The problem posed by this site was to cover exposed hydrophobic side chains while accommodating the many lysines and arginines around them. The target was large ribosomal subunit protein uL23 from Planctomycetota, possibly a single domain of it, and the binder was a helical miniprotein of 79 residues. All structures and changes in binding described here were predicted, not measured.

Target sequence: MEPTTVIKMPIITEKVTAASEFNQYAFHVDHRATRTDVKKAIEAIYGVTVVAVRTQVRQERDRTYKYGKTLGKTWKRAMVRVAEGQKIELF

Starting binder: PSRAERLRMRVYEAFAAEVDEAEDADELEAFMDEQIKFYGIIEAAENGELDFDEVERGIMEDFERFVARRRAIRAAKRQ

Here is the predicted structure of the unmutated complex.
């Protein structure tokens, strides 16, 4: 799977600092992406070494907003830890 | 950047400005979950499933309601 298809959007979890003491980052990823897909994509896009990936899958319910309805979708979040001394430059 | 990309960035920046207010892991999870909801709304507008003009006008109001809910929950915990 192409890296830019795997990684949809970074998710802010806290200020990015050295006190993100596990060098851990969150991303919204394609729901089909495996942990290996995420590792390869992050390494390709950001040029870092990924030492761990965890994924979480959730089913969102249908929702009604002022501007219309959204159908529930499956989404996946990846928590990615990078090698000591490295960091991901977001935006 | 596309209109949708600019709106995603605006949402990301809004969450970045508020994330320091989160006091525990449950609150951080709520921030992460809400970010995904907003990305989904923008994607739906991008695909024509929602009116993009309506989404762009209303999404920051929805963000402010989320922030207000988090502040109320934090205030209740202190009592």
């Amino acid at each position: 799977m192409e890296p830019t298809t795997v990684i949809k959007m970074p998710i802010i979890t806290e200020k990015v600092t050295a006190a993100s003491e596990f060098n851990q980052y969150a991303f919204h990823v394609d729901h089909r992406a495996t942990r290996t897909d995420v590792k390869k994509a992050i390494e390709a896009i950001y040029g870092v070494t990924v030492v761990a990936v965890r994924t979480q899958v959730r089913q969102e319910r249908d929702r009604t907003y002022k501007y219309g309805k959204t159908l529930g979708k499956t989404w996946k979040r990846a928590m990615v830890r990078v090698a000591e001394g490295q960091k991901i430059e977001l935006f | 950047p596309s209109r949708a990309e600019r709106l995603r960035m605006r949402v990301y920046e809004a969450f970045a400005a508020e994330v320091d207010e989160a006091e525990d892991a449950d609150e951080l999870e709520a921030f992460m979950d809400e970010q995904i909801k907003f990305y989904g709304i923008i994607e739906a507008a991008e695909n024509g499933e929602l009116d993009f003009d309506e989404v762009e006008r209303g999404i920051m109001e929805d963000f402010e309601r989320f922030v207000a809910r988090r502040r109320a929950i934090r205030a209740a915990k202190r009592q």

The binder's first helix lay against target Met9, Pro10, Ile12 and Phe91. Its second crossed target Ile11, His28, Trp75 and Arg77, and its third met target Lys66 and Tyr67. Each candidate carried substitutions in the reference, the best binder so far, and was compared with it.

## Candidate 1

For binding the target, p.Leu28Met was predicted to leave the binder on par with the reference. Leucine and methionine both rested against target Thr13 from the second helix, so one nonpolar side chain apparently served as well as the other. The substitution was not kept.

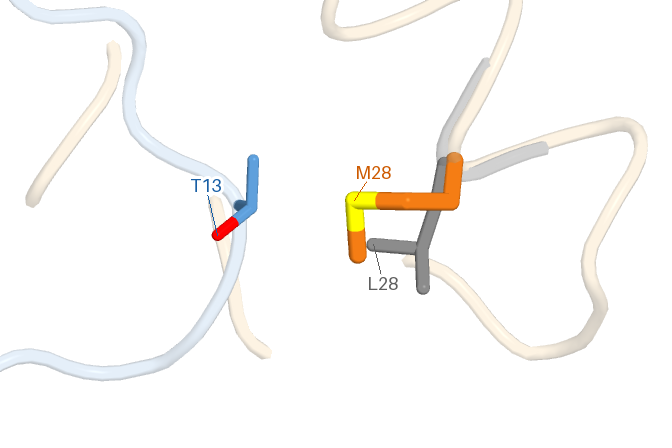
The p.Leu28Met substitution beside target Thr13, with the old side chain gray, the new one orange and target residues blue. The close-ups each come from a single predicted structure, whose polar contacts are dashed; the discussion ignores those that don't recur across predictions.

## Candidate 2

The p.Glu61Asp variant's modelled grip was no tighter or looser than before. In the third helix, glutamate had formed a salt bridge with target Lys66, which the shorter aspartate hardly reached. That exposed pairing was probably worth little. Glu61 stayed.

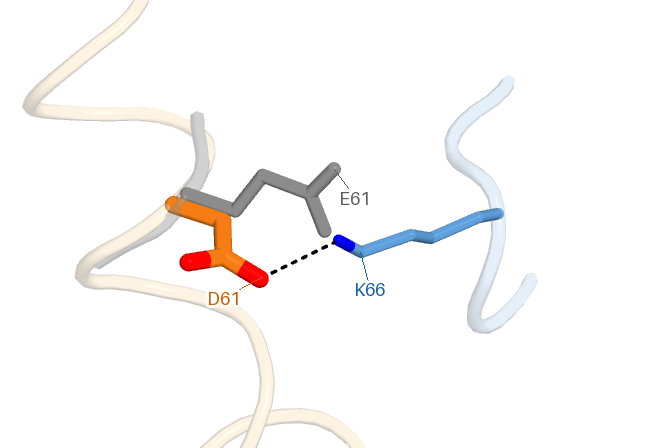
The p.Glu61Asp substitution with target Lys66.

## Candidate 3

The binder bearing p.Lys37Arg outperformed the reference in the predictions. Like lysine, arginine lay against target Arg63 despite their shared charge, but it also packed against and hydrogen-bonded to target Tyr65. Its broad, flat guanidinium group may have suited these neighbours better than a compact amine. This became the reference.

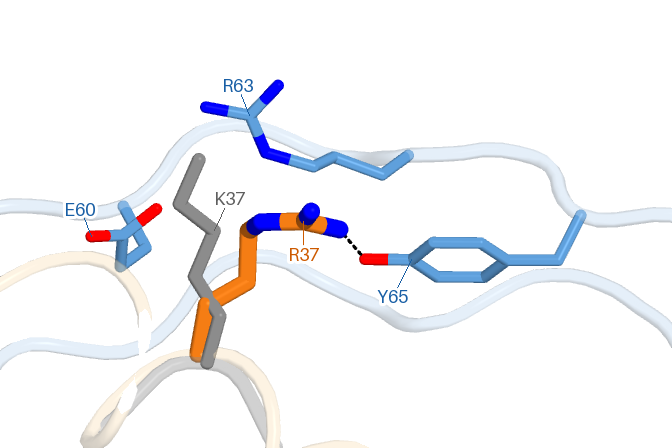
The p.Lys37Arg substitution with target Glu60, Arg63 and Tyr65.

## Candidate 4

Following p.Arg37Asp, predicted binding was greatly reduced. An acid might have seemed a natural partner for target Arg63, yet the variant could not be placed reliably on the target. Aspartate may have lacked arginine's reach and packing surface, or been repelled by target Glu60. Arg37 was retained.

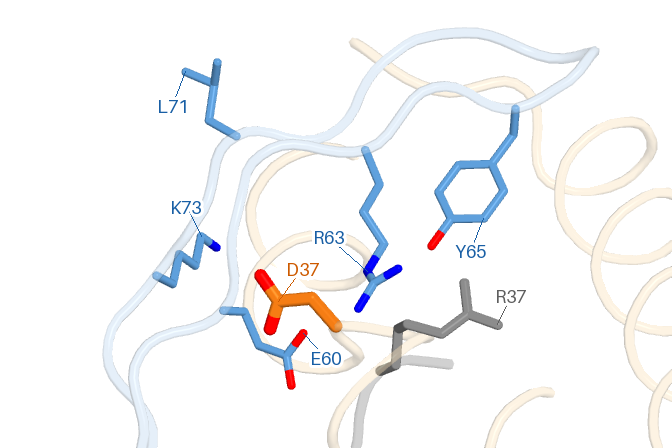
The p.Arg37Asp variant laid onto the earlier design's pose, with target Glu60, Arg63, Tyr65, Leu71 and Lys73.

## Candidate 5

Together, p.Tyr12Leu and p.Leu28Met made the binder superior to the reference in computed binding. In the first helix, Leu12 kept tyrosine's contacts with target Pro10, Ile12 and Phe91, though not Ile11. Met28 settled against target Thr13, which leucine had only grazed in this reference, and binder Ala16 reached target Phe91. Methionine alone had been neutral, but in an earlier background, so the credit could not be assigned. Both were carried forward.

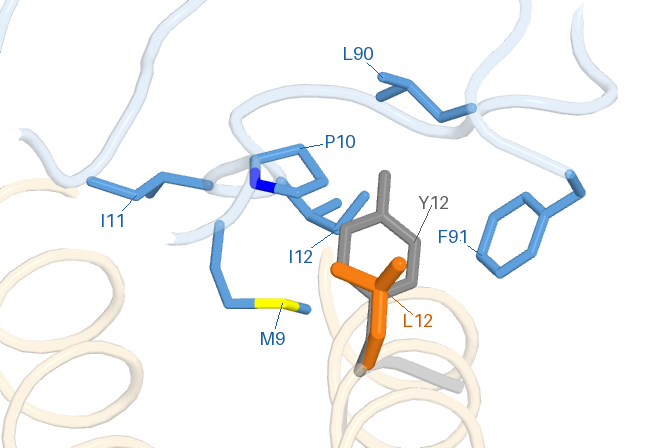
The p.Tyr12Leu substitution with target Met9, Pro10, Ile11, Ile12, Leu90 and Phe91.

## Candidate 6

With p.Met32Gln and p.Ile59Leu, the predicted grip was far looser. Gln32 hydrogen-bonded to target Arg77 and the backbone of target Ile12, but binder Leu12 lost target Pro10 and Ile12. Binder position 59 remained marginal to target Tyr67. The new bonds may not have repaid burying an amide where methionine had covered target Ile11, although neither substitution was isolated. Both were dropped.

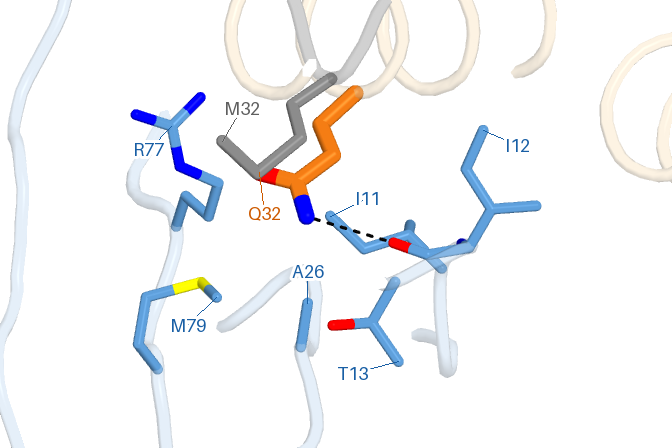
The p.Met32Gln substitution with target Ile11, Ile12, Thr13, Ala26, Arg77 and Met79.

## Candidate 7

The binder bearing p.Leu12Tyr, p.Ile36Thr and p.Glu54Leu was predicted to underperform the reference. Tyr12 added target Leu90 to its contacts, while Leu54, like glutamate, only brushed target Tyr67. The smaller, more polar Thr36 kept target His28 and Trp75 but lost Ile11, a plausible cost at the centre of the interface. The reference stood.

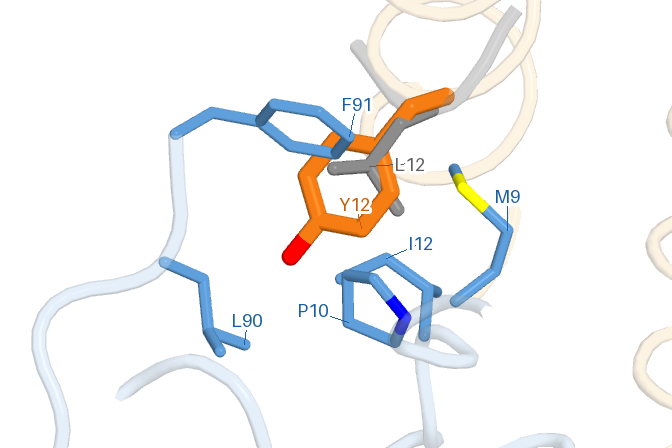
The p.Leu12Tyr substitution with target Met9, Pro10, Ile12, Leu90 and Phe91.

## Candidate 8

After p.Arg8Tyr, p.Leu12Tyr and p.Glu43Val, computed binding was reduced. Tyr8 kept target Met9, reached Phe91 and hydrogen-bonded to the Pro10 backbone, while Tyr12 added target Ile11. Val43 gave up glutamate's marginal contact with target Lys8, and binder Ala16 and Phe31 lost target Phe91 and Ile12, respectively. These mixed changes did not clearly explain the decline. None of the substitutions was kept.

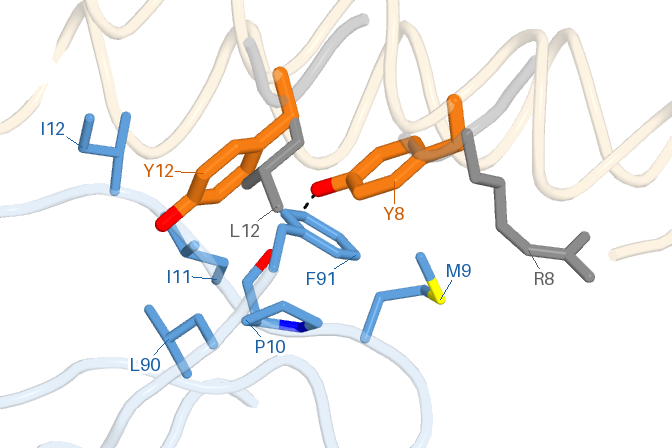
The p.Leu12Tyr and p.Arg8Tyr substitutions with target Met9, Pro10, Ile11, Ile12, Leu90 and Phe91.

## Candidate 9

Combining p.Met32Ile, p.Arg37Leu and p.Gly58Ala made the binder far inferior in predicted binding. No dependable pose emerged, so new contacts could not be read. Leucine could not reproduce arginine's hydrogen bond to target Tyr65, and branched isoleucine may have fitted poorly between target Ile11 and Arg77. Binder Gly58 had scarcely met target Tyr67. The set was discarded.

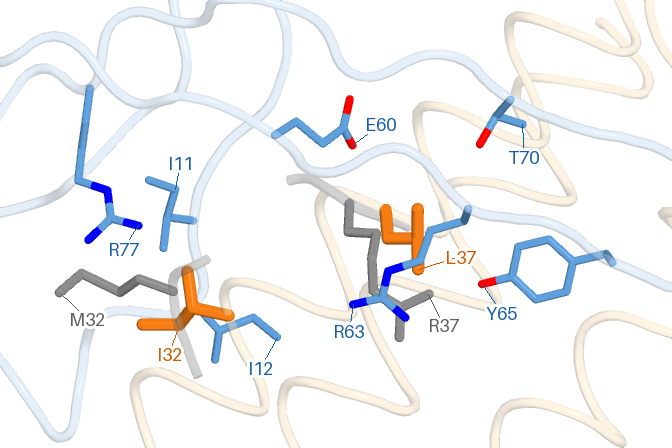
The p.Arg37Leu and p.Met32Ile substitutions with target Ile11, Ile12, Glu60, Arg63, Tyr65, Thr70 and Arg77.

## Candidate 10

The p.Gly40Met variant's modelled grip was tighter than before. Glycine had made no lasting contact, whereas methionine extended from the second helix onto target Lys73 and Trp75. It probably covered unused nonpolar surface and may also have steadied the helix. Binder Arg37 meanwhile traded its hydrogen bond to target Tyr65 for a salt bridge with target Glu60. This became the reference.

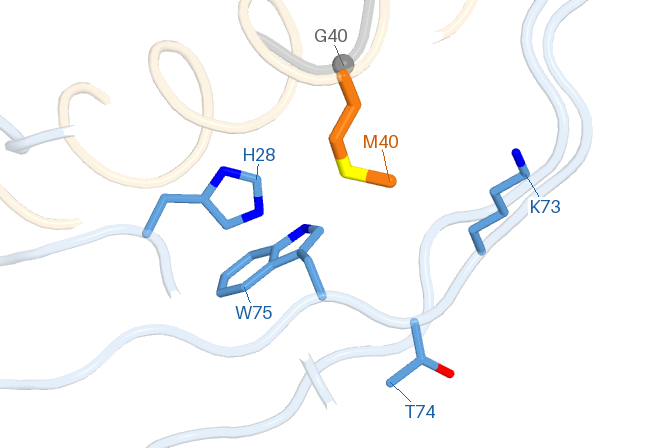
The p.Gly40Met substitution with target His28, Lys73, Thr74 and Trp75.

## Candidate 11

The binder bearing p.Val19Ala, p.Met32Val and p.Arg37Met fell far below the reference in the predictions. Ala19 lost target Ile12 and Thr13, and Val32 gained target Ala26 but no longer reached Met79. Met37 packed among target Glu60, Arg63 and Tyr65 but could not form the Glu60 salt bridge. Shorter reach and lost charge could both have contributed. Nothing was carried forward.

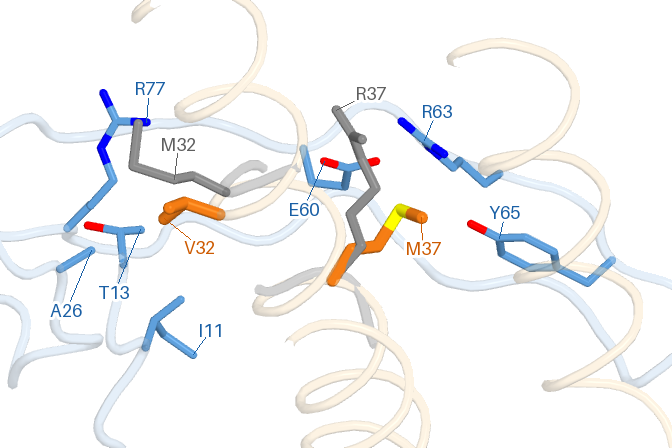
The p.Met32Val and p.Arg37Met substitutions with target Ile11, Thr13, Ala26, Glu60, Arg63, Tyr65 and Arg77.

## Candidate 12

Following p.Leu12Tyr, p.Glu54Leu and p.Ile59Leu, predicted binding was enhanced. Tyr12 exchanged target Met9 for Ile11 and Phe91, and binder Phe15 and Met28 closed on target Ile12. Leu54 lay against target Tyr67, as glutamate had, perhaps offering the ring a more nonpolar partner, while Leu59 stayed peripheral. Each substitution had appeared in a poorer candidate, so the combination or background seemed to matter. All three entered the reference.

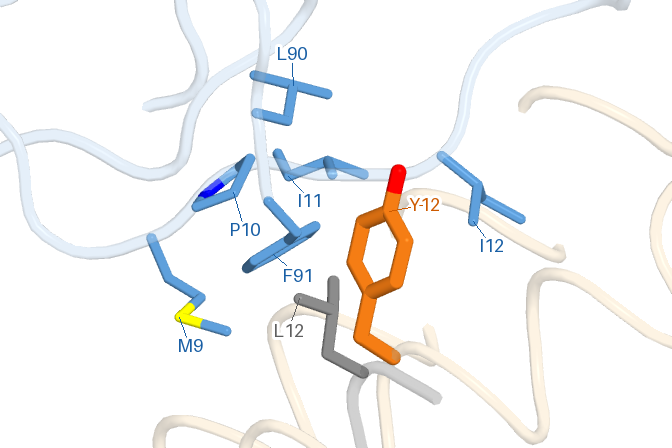
The p.Leu12Tyr substitution with target Met9, Pro10, Ile11, Ile12, Leu90 and Phe91.

## Candidate 13

In computed binding, p.Val19Ala left the binder on par with the reference. Alanine largely withdrew from target Ile12, which other binder side chains still covered. This suggested that the loss in candidate 11 had come mainly from binder position 32, position 37 or both. Val19 stayed.

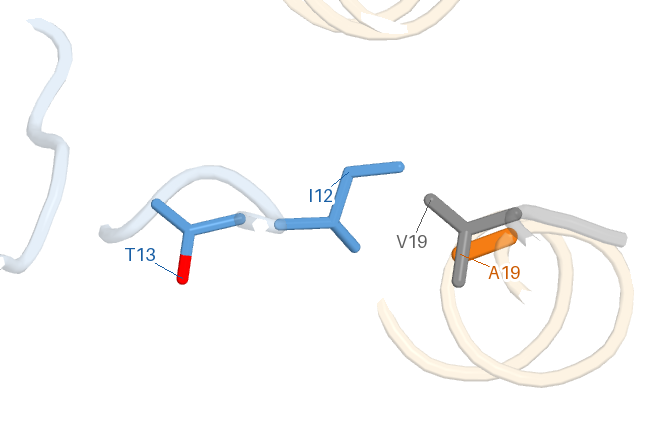
The p.Val19Ala substitution with target Ile12 and Thr13.

## Candidate 14

With p.Tyr12Leu, p.Arg37Lys and p.Asp62Ser, the predicted grip loosened. Leu12 lost target Ile11, and binder Phe15 and Met28 left target Ile12. Ser62 kept aspartate's hydrogen bond to target Tyr67 but not its packing. Lys37 had the same neighbours as arginine, though candidate 3 had favored arginine there. No single cause was isolated, and the reference stood.

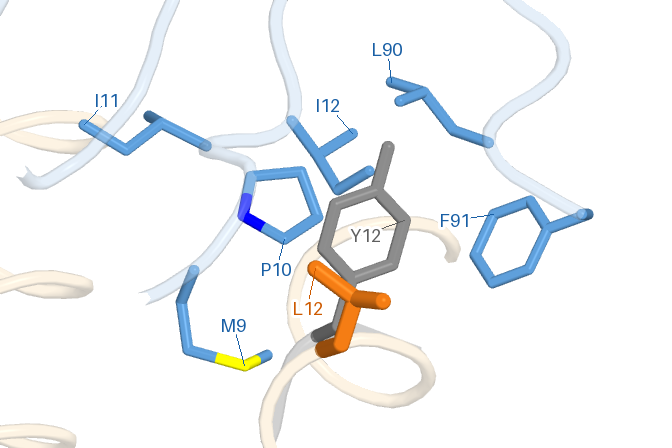
The p.Tyr12Leu substitution with target Met9, Pro10, Ile11, Ile12, Leu90 and Phe91.

## Candidate 15

The binder bearing p.Gln35Met was predicted to underperform the reference by a wide margin. From the second helix, methionine still packed against target Ile11 and Ile12, but glutamine's hydrogen bond to the Ile12 backbone was gone. Covering a polar backbone group without offering it a partner was the likely penalty. Gln35 was retained.

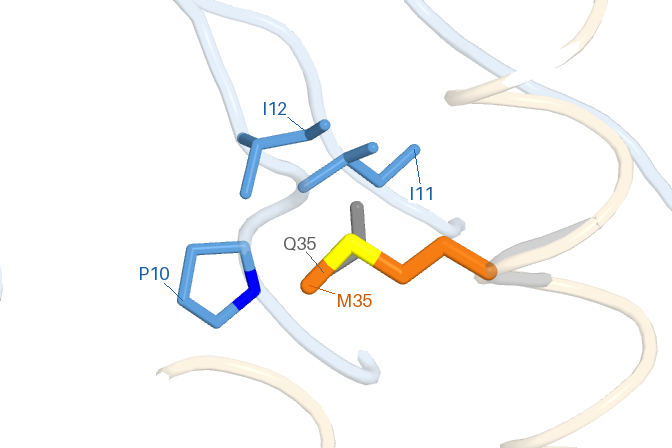
The p.Gln35Met substitution with target Pro10, Ile11 and Ile12.

## Candidate 16

After p.Tyr12Phe, p.Met28Asn and p.Arg37Lys, modelled binding was reduced. Phe12 gained target Met9 but lost Ile11 and Phe91. Asn28 hydrogen-bonded to the backbone of target Glu14 while leaving Ile12 and Thr13, and Lys37 stopped packing against target Arg63. New backbone hydrogen bonds from binder Asp20 and Ala22 apparently did not offset the lost packing. The set was rejected.

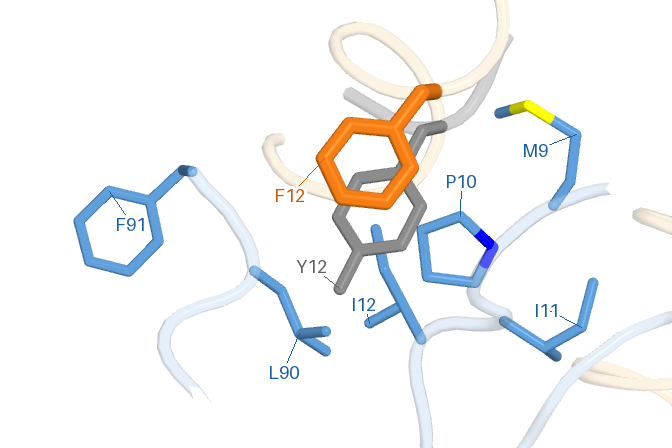
The p.Tyr12Phe substitution with target Met9, Pro10, Ile11, Ile12, Leu90 and Phe91.

## What the predictions favored

Candidate 12 was the best overall, with a confidently modelled interface and far better predicted binding than the start. It carried p.Leu28Met, p.Lys37Arg, p.Gly40Met, p.Glu54Leu and p.Ile59Leu, with Tyr12 restored.

Final binder: PSRAERLRMRVYEAFAAEVDEAEDADEMEAFMDEQIRFYMIIEAAENGELDFDLVERGLMEDFERFVARRRAIRAAKRQ

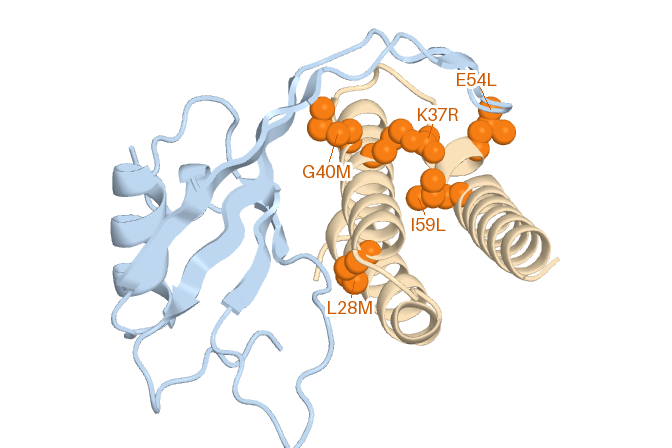
The whole final complex, with the target pale blue, the binder pale orange and side chains differing from the start as orange spheres.

The predictions favored a second helix that combined nonpolar coverage with well-placed polar groups. Single substitutions supported binder Gln35 for the target Ile12 backbone, Arg37 beside target Glu60 and Arg63, and Met40 over target Lys73 and Trp75. Combined substitutions suggested, less firmly, keeping binder Met32 and Ile36 on target Ile11.

In the first helix, binder position 12 covered target Pro10 and Ile12 with tyrosine or leucine, depending on context. Binder Asp33 paired with target Arg58 and Arg77 but was never varied. Binder Val19 and Glu61 tolerated shortening.

The predictions argued against shortening or neutralizing binder Arg37, removing the Gln35 amide, and giving up central nonpolar packing for extra hydrogen bonds.